Q: The target is a bacterial DNA polymerase beta domain protein region: MERKIIKEVIERVLKSAGVEIDKLILFGSRARGDYKKYSDWDLLIVTKKGLSRKERQKLAHLIRKELAEYFIDGDIIIKSEEEIQKRKDVIGSIIKSAVKEGVIL

The starting binder is a nanobody: QVQLVETGGGLVQAGGSLRLSCATSGFTVSDSLVGWYRQAPGKERELVASITILESIEYADSVKGRFTISRDNAKNTISLEMNSLKPDDTAVYYCNILLVFGRNKENWGQGTQVTVSS

A model of the two together, with the target as the first chain:
Amino acid sequence: MERKIIKEVIERVLKSAGVEIDKLILFGSRARGDYKKYSDWDLLIVTKKGLSRKERQKLAHLIRKELAEYFIDGDIIIKSEEEIQKRKDVIGSIIKSAVKEGVIL
Amino acid sequence: QVQLVETGGGLVQAGGSLRLSCATSGFTVSDSLVGWYRQAPGKERELVASITILESIEYADSVKGRFTISRDNAKNTISLEMNSLKPDDTAVYYCNILLVFGRNKENWGQGTQVTVSS
Repeated sequence: MERKIIKEVIERVLKSAGVEIDKLILFGSRARGDYKKYSDWDLLIVTKKGLSRKERQKLAHLIRKELAEYFIDGDIIIKSEEEIQKRKDVIGSIIKSAVKEGVIL
Repeated sequence: QVQLVETGGGLVQAGGSLRLSCATSGFTVSDSLVGWYRQAPGKERELVASITILESIEYADSVKGRFTISRDNAKNTISLEMNSLKPDDTAVYYCNILLVFGRNKENWGQGTQVTVSS
């Protein structure tokens, strides 16, 4: 099942980086159930501590690369708990949508 | 196939230095949590030094300030520079990938013997 694979890949990559995960949220069409066959998997990774832009880009790249070996196209967003708290009520933000409509994996 | 080959060990007097090298194949060093372990006679294998995919480095307390881990992403190698060696550093040294749950049961190399005489 893709959700189990996604969780295992993300947890392994973050553990290999020494980065503690708070939660993993699936959102978008795959969470709602209205996806098409080739729809992307929209994923919000919430970390305990903030990461630099370069660090986030490397982690997202490695996660996407590993998921692609299972034919899973992942759209990866990485934010800290603090960033989530600041933005969860901002109208029009993708973070508000993910927190409101997402499924915790 | 993941393969790891350790070189650079030998006999050295206390206070001396050695540089260990680990040639790897079958994985990308920069995309892996990698490290050096050692096993002394009658003891369990212990982690000595590690470097994360984000380049954070950790050392065992017993080697801090004396040992330096590094990697060469172009050559796909991992190195351990050992200075101020003590008899207690005598062990077989191994490099490997650190996995979830801390096990790498299938991919240990032969290791390289380091012997530090008093």

Where do they meet?

A: On a mostly helical patch. Numbering each chain sequentially, the binder's CDR1 touches target S16, K58 and L62, its CDR2 covers target S16, A17, E55, K58 and L59, and its CDR3 reaches target R12. All structures and binding changes here are predicted, not measured. Each binder mutant is compared with the template, the best design so far.

Q: Binder D31 rests on target L62 and binder L33 on target S16, while binder R103 has no steady contact. Is binding impaired by D31→Y, L33→E and R103→G?

A: Yes, severely, in the prediction. No reliable pose emerges, and no single mutation can be blamed.

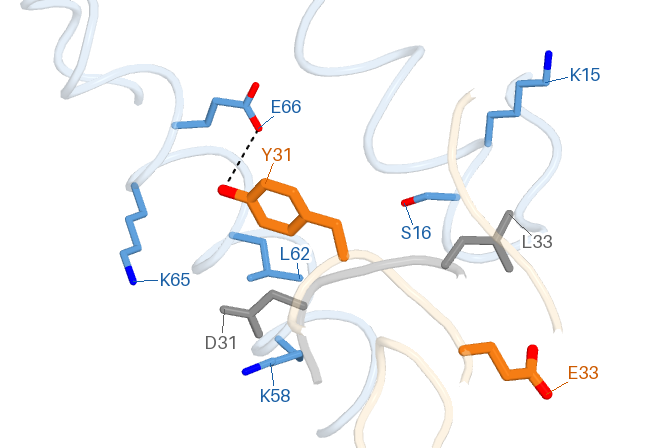
D31→Y and L33→E, with old side chains gray, new ones orange, and target residues including S16, K58 and L62 blue. Each close-up shows one of several predicted models, with close polar atoms joined by dashes; the description keeps to bonds found in a majority of the models.

Q: Binder I53 touches target S16, A17 and L59, and its backbone hydrogen-bonds to target S16 and K58. How would binding shift with I53→Y plus D31→I, beside target L62?

A: It would likely weaken greatly, leaving no dependable pose. Tyrosine may be too bulky for isoleucine's niche, though D31→I could also be responsible.

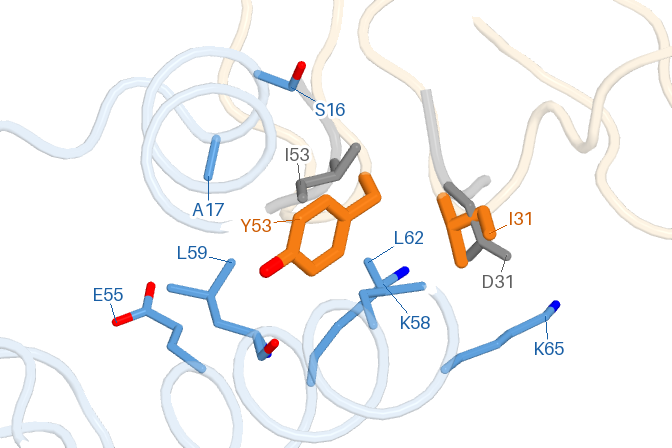
I53→Y and D31→I laid onto the template's pose, near target S16, A17, K58 and L62.

Q: Rate L33→I, I53→R and F101→L as positive, negative or null for affinity. The first two positions touch target S16, and the third has no steady partner.

A: Strongly negative, most likely. The pose is unresolved, but burying a charged arginine in a largely nonpolar spot is a plausible cost.

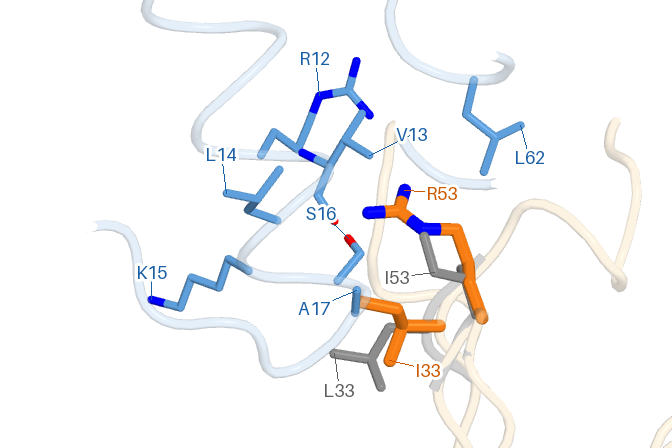
I53→R and L33→I laid onto the template's pose, near target V13, S16, A17 and L62.

Q: Binder L54, next to I53, lies against target A17, E55 and L59. Is binding impaired by I53→Q with L54→K?

A: Yes, it is predicted to fall sharply, with no convincing pose. Both side chains turn polar, which probably spoils a shared hydrophobic contact.

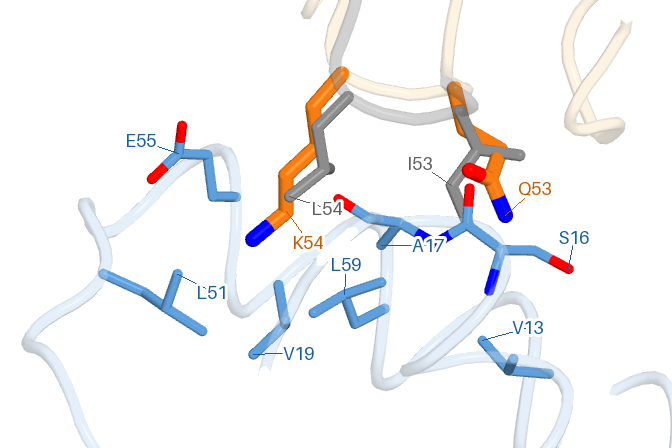
I53→Q and L54→K laid onto the template's pose, near target A17, E55 and L59.

Q: Binder T52 touches target A17. How would binding shift with T52→N, plus L33→E beside target S16 and F101→R at a position without steady contact?

A: It would probably not shift, so the template stays. Binder E33 still touches target S16, and binder R101 finds no steady partner. Binder N52 adds a hydrogen bond to target A17's backbone, while binder I53 loses its bond and packing with target S16. Gain and loss may cancel.

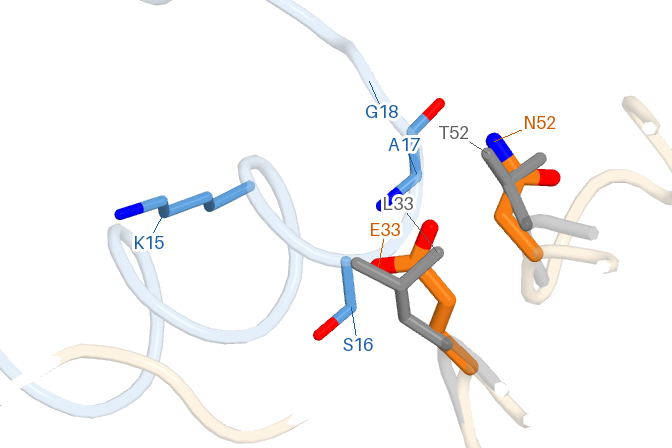
T52→N and L33→E near target K15, S16, A17 and G18.

Q: Rate L33→S alone, at that same contact with target S16.

A: Strongly negative, most likely, with no trustworthy pose. Serine may be too short to cover a surface that leucine reaches, as does glutamate in the previous mutant.

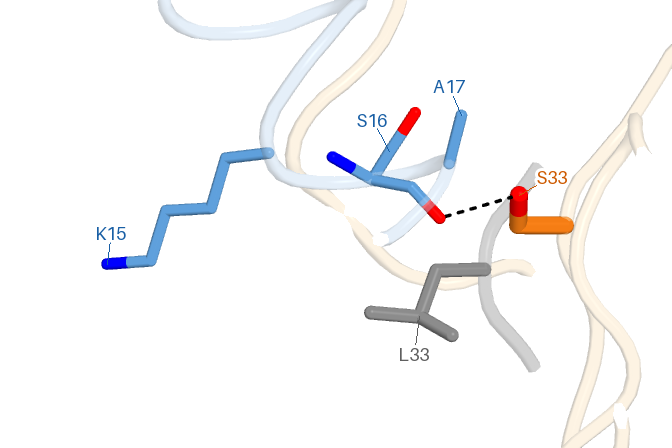
L33→S near target K15, S16 and A17.

Q: Is binding impaired by T52→A alone, where threonine meets target A17?

A: Not at all; it is predicted to improve, and this becomes the template. Alanine keeps that contact. Binder I53 now packs against target K58 and L62, giving up its hydrogen bond to K58 and its contact with L59. Binder R71 also no longer sits near the like-charged target K58. In this background, a smaller residue may let the loop settle differently.

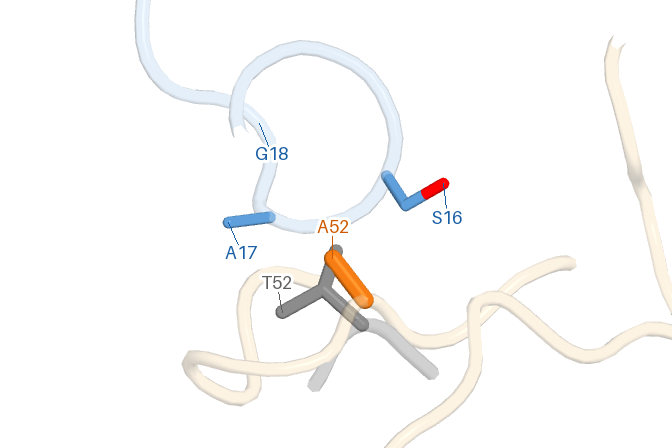
T52→A near target S16, A17 and G18.

Q: In this template, binder F101 leans on target R12. How would binding shift with F101→K?

A: It would probably strengthen, and the mutation is carried forward. Lysine keeps that contact and adds a salt bridge to target E69, the likely source of the gain. Arginine forms no such bridge in the earlier triple mutant, so placement may matter as well as charge.

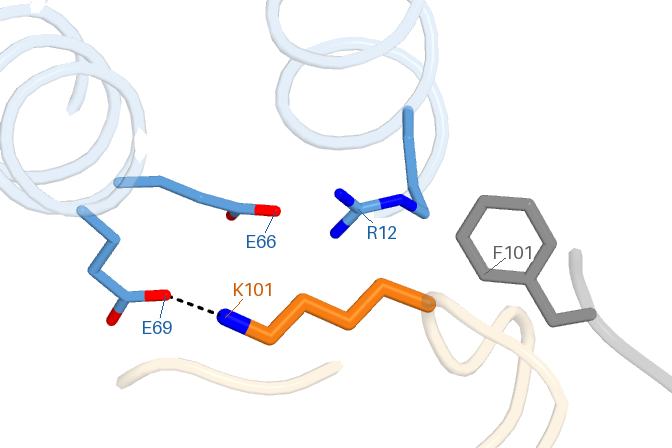
F101→K near target R12, E66 and E69, with the old binder laid onto the new pose.

Q: Binder S30 hydrogen-bonds through its backbone to target K58. Rate S30→Y together with L33→V, at target S16, and L54→A, at target A17, E55 and L59.

A: Very negative, most likely, and no clear pose forms. Shortening both leucines may remove needed packing, though the tyrosine's effect cannot be separated out.

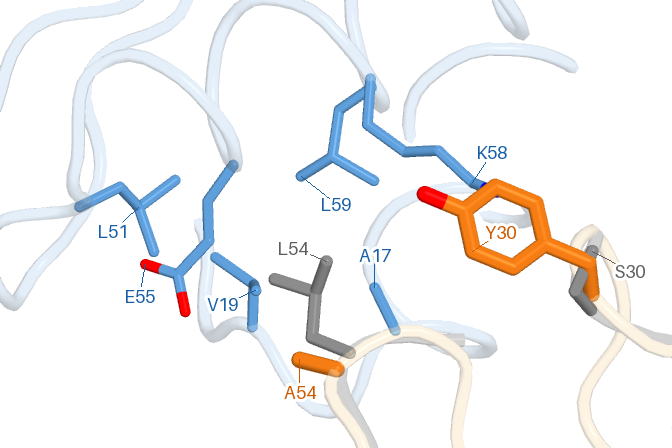
L54→A and S30→Y laid onto the template's pose, near target A17, E55, K58 and L59.

Q: Binder L33, L99 and K101 touch target S16, K15 and R12 respectively, and the lysine pairs with target E69. Is binding impaired by L33→Y, L99→F and K101→E?

A: Yes, a large loss is expected, with no reliable pose. Glutamate would plausibly repel target E69, and the two aromatic rings may add crowding.

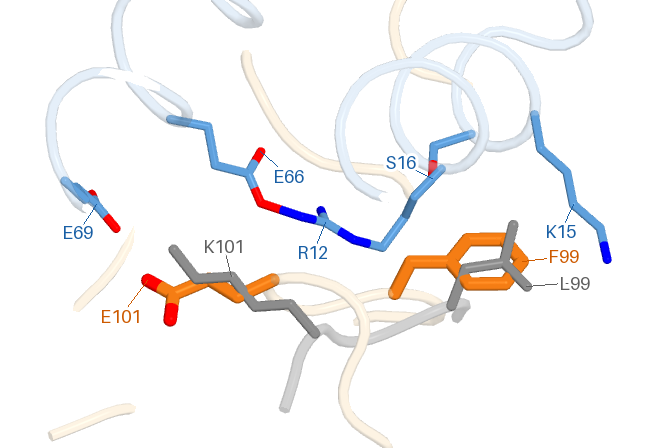
K101→E and L99→F near target R12, K15, E66 and E69.

Q: Binder D31 now forms a salt bridge with target K58 besides touching L62. How would binding shift with D31→N, plus S30→Q and L33→V at their contacts with target K58 and S16?

A: It would likely weaken a great deal, and the pose is uncertain. Neutral asparagine cannot keep the salt bridge, and valine may reach less far than leucine. Either could contribute.

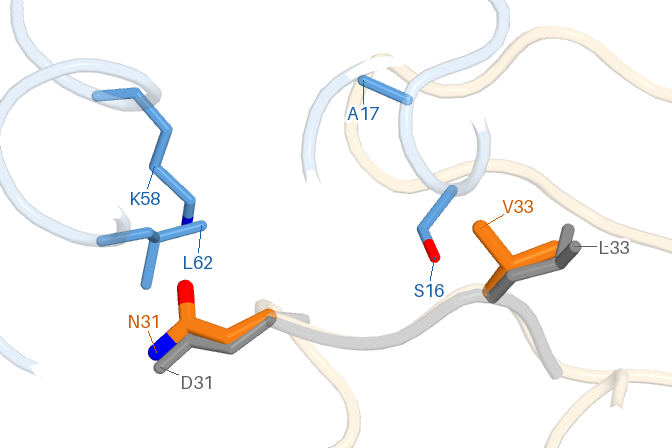
D31→N and L33→V laid onto the template's pose, near target S16, K58 and L62.

Q: Binder V100 only grazes target R12. Rate V100→Q combined with L54→Q, on the patch around target L59, and K101→Y, at the bridge to target E69.

A: Heavily negative, most likely. With no settled pose to inspect, the suspects are the loss of a hydrophobic contact and of a charge pair.

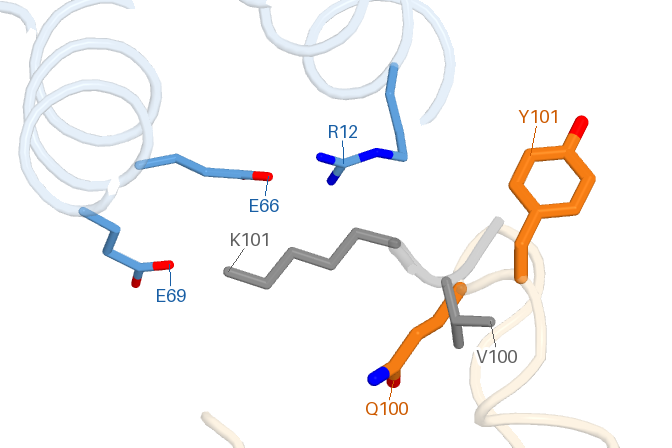
K101→Y and V100→Q laid onto the template's pose, near target R12, E66 and E69.

Q: Binder V34 and I57 make no lasting contact with the target. Is binding impaired by V34→T and I57→T?

A: No, modelled binding is enhanced, and both join the template. Neither threonine steadily touches the target, so the contacts do not explain the gain.

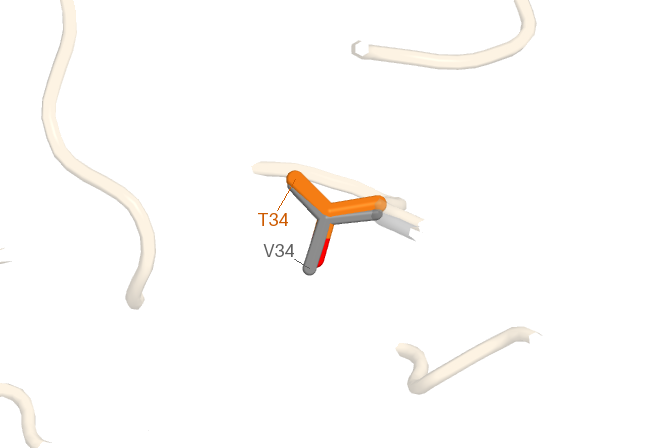
V34→T, with no target residue close enough to be drawn.

Q: Binder A52 touches target A17, while the binder's own E55 has no steady partner. How would binding shift with A52→T and E55→G?

A: It would probably stay about level, and the template is unchanged. Threonine touches the same residue as alanine, and glycine adds no contact.

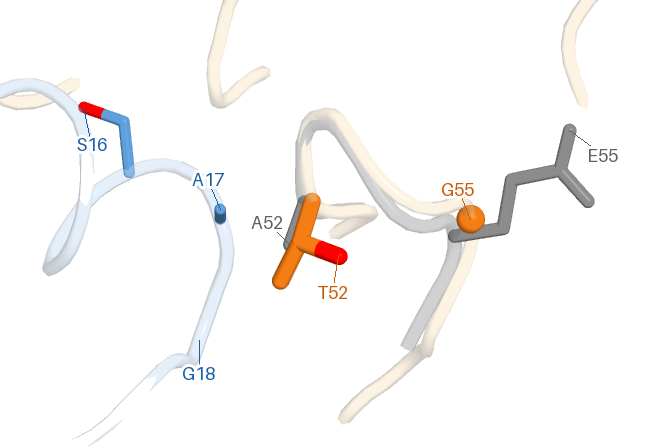
Binder mutations A52→T and E55→G, with target S16, A17 and G18.

Q: Rate L99→S, where the leucine lies against target K15.

A: Strongly negative, most likely. Serine loses that contact, binder K101 loses its bridge to target E69, and binder I53 comes off target K58. The leucine may both supply packing and hold CDR3 in position.

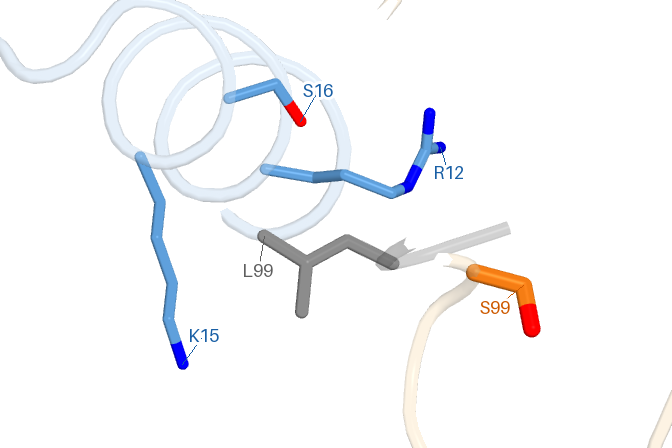
L99→S near target R12, K15 and S16.

Q: Is binding impaired by L33→Y and L99→M, replacing the leucines on target S16 and K15?

A: Yes, greatly, by prediction. Both contacts survive, and binder K101 gains one with target Y70, but binder R71 again approaches target K58. Repulsion or poorer shape matching may contribute, though the contacts hardly explain so large a drop.

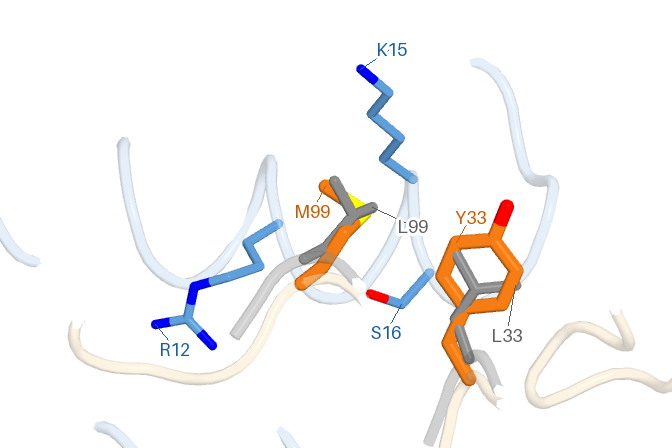
L99→M and L33→Y near target R12, K15 and S16.

Q: How would binding shift with A52→T, at target A17, plus E55→G and E106→Q, at two binder glutamates without steady contacts?

A: It would probably strengthen, making this the template. Of the three new residues, only threonine touches the target, still at A17. Since A52→T with E55→G is neutral on the same template, E106→Q appears to make the difference in this combination. No direct contact explains why.

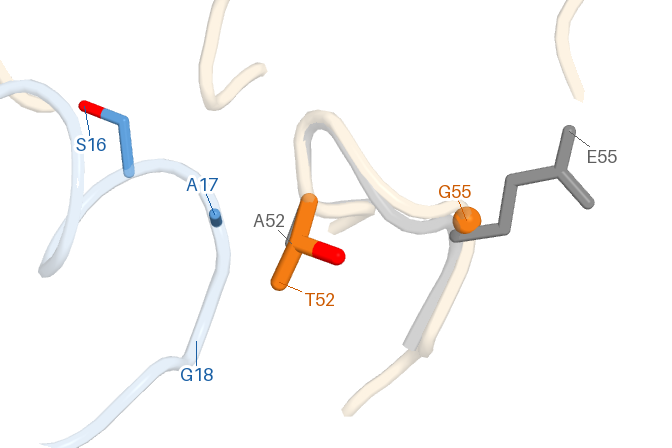
Binder mutations A52→T and E55→G, shown with target S16, A17 and G18.

Q: Which design is best overall?

A: That one, which has a confidently modelled interface and is predicted to bind far better than the start: QVQLVETGGGLVQAGGSLRLSCATSGFTVSDSLTGWYRQAPGKERELVASITILGSTEYADSVKGRFTISRDNAKNTISLEMNSLKPDDTAVYYCNILLVKGRNKQNWGQGTQVTVSS

It carries V34→T, E55→G, I57→T, F101→K and E106→Q, with position 52 back at threonine.

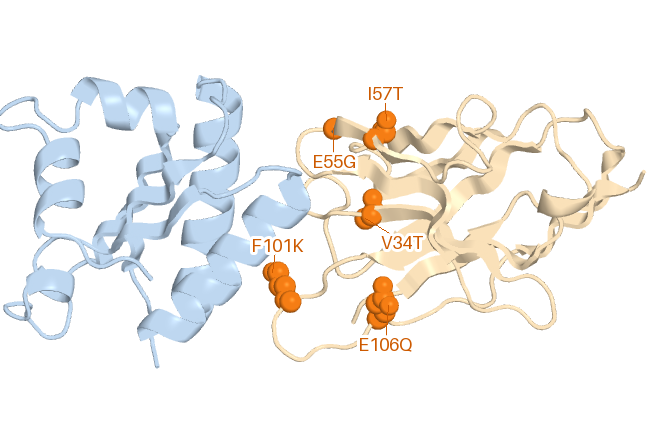
The whole final complex, with the target pale blue, the binder pale orange and side chains that differ from the start as orange spheres.

Q: What does this target want from a binder?

A: The predictions favor an aliphatic core: binder I53 and L54 against the patch formed by target S16, A17, E55, K58, L59 and L62, with binder L33 on target S16 and binder L99 on target R12 and K15. They also favor complementary charges beside it, with acidic binder D31 at target K58 and binder K101 at target E69. Binder S30 contributes a backbone hydrogen bond, and position 52 accepts alanine or threonine against target A17. Mutations away from the contacts can help too.

They argue most directly against serine at binder positions 33 and 99. Polar or very differently sized residues at 53 and 54, and loss of the charge at 31 or 101, also look best avoided, though that evidence comes from mutants with several changes at once.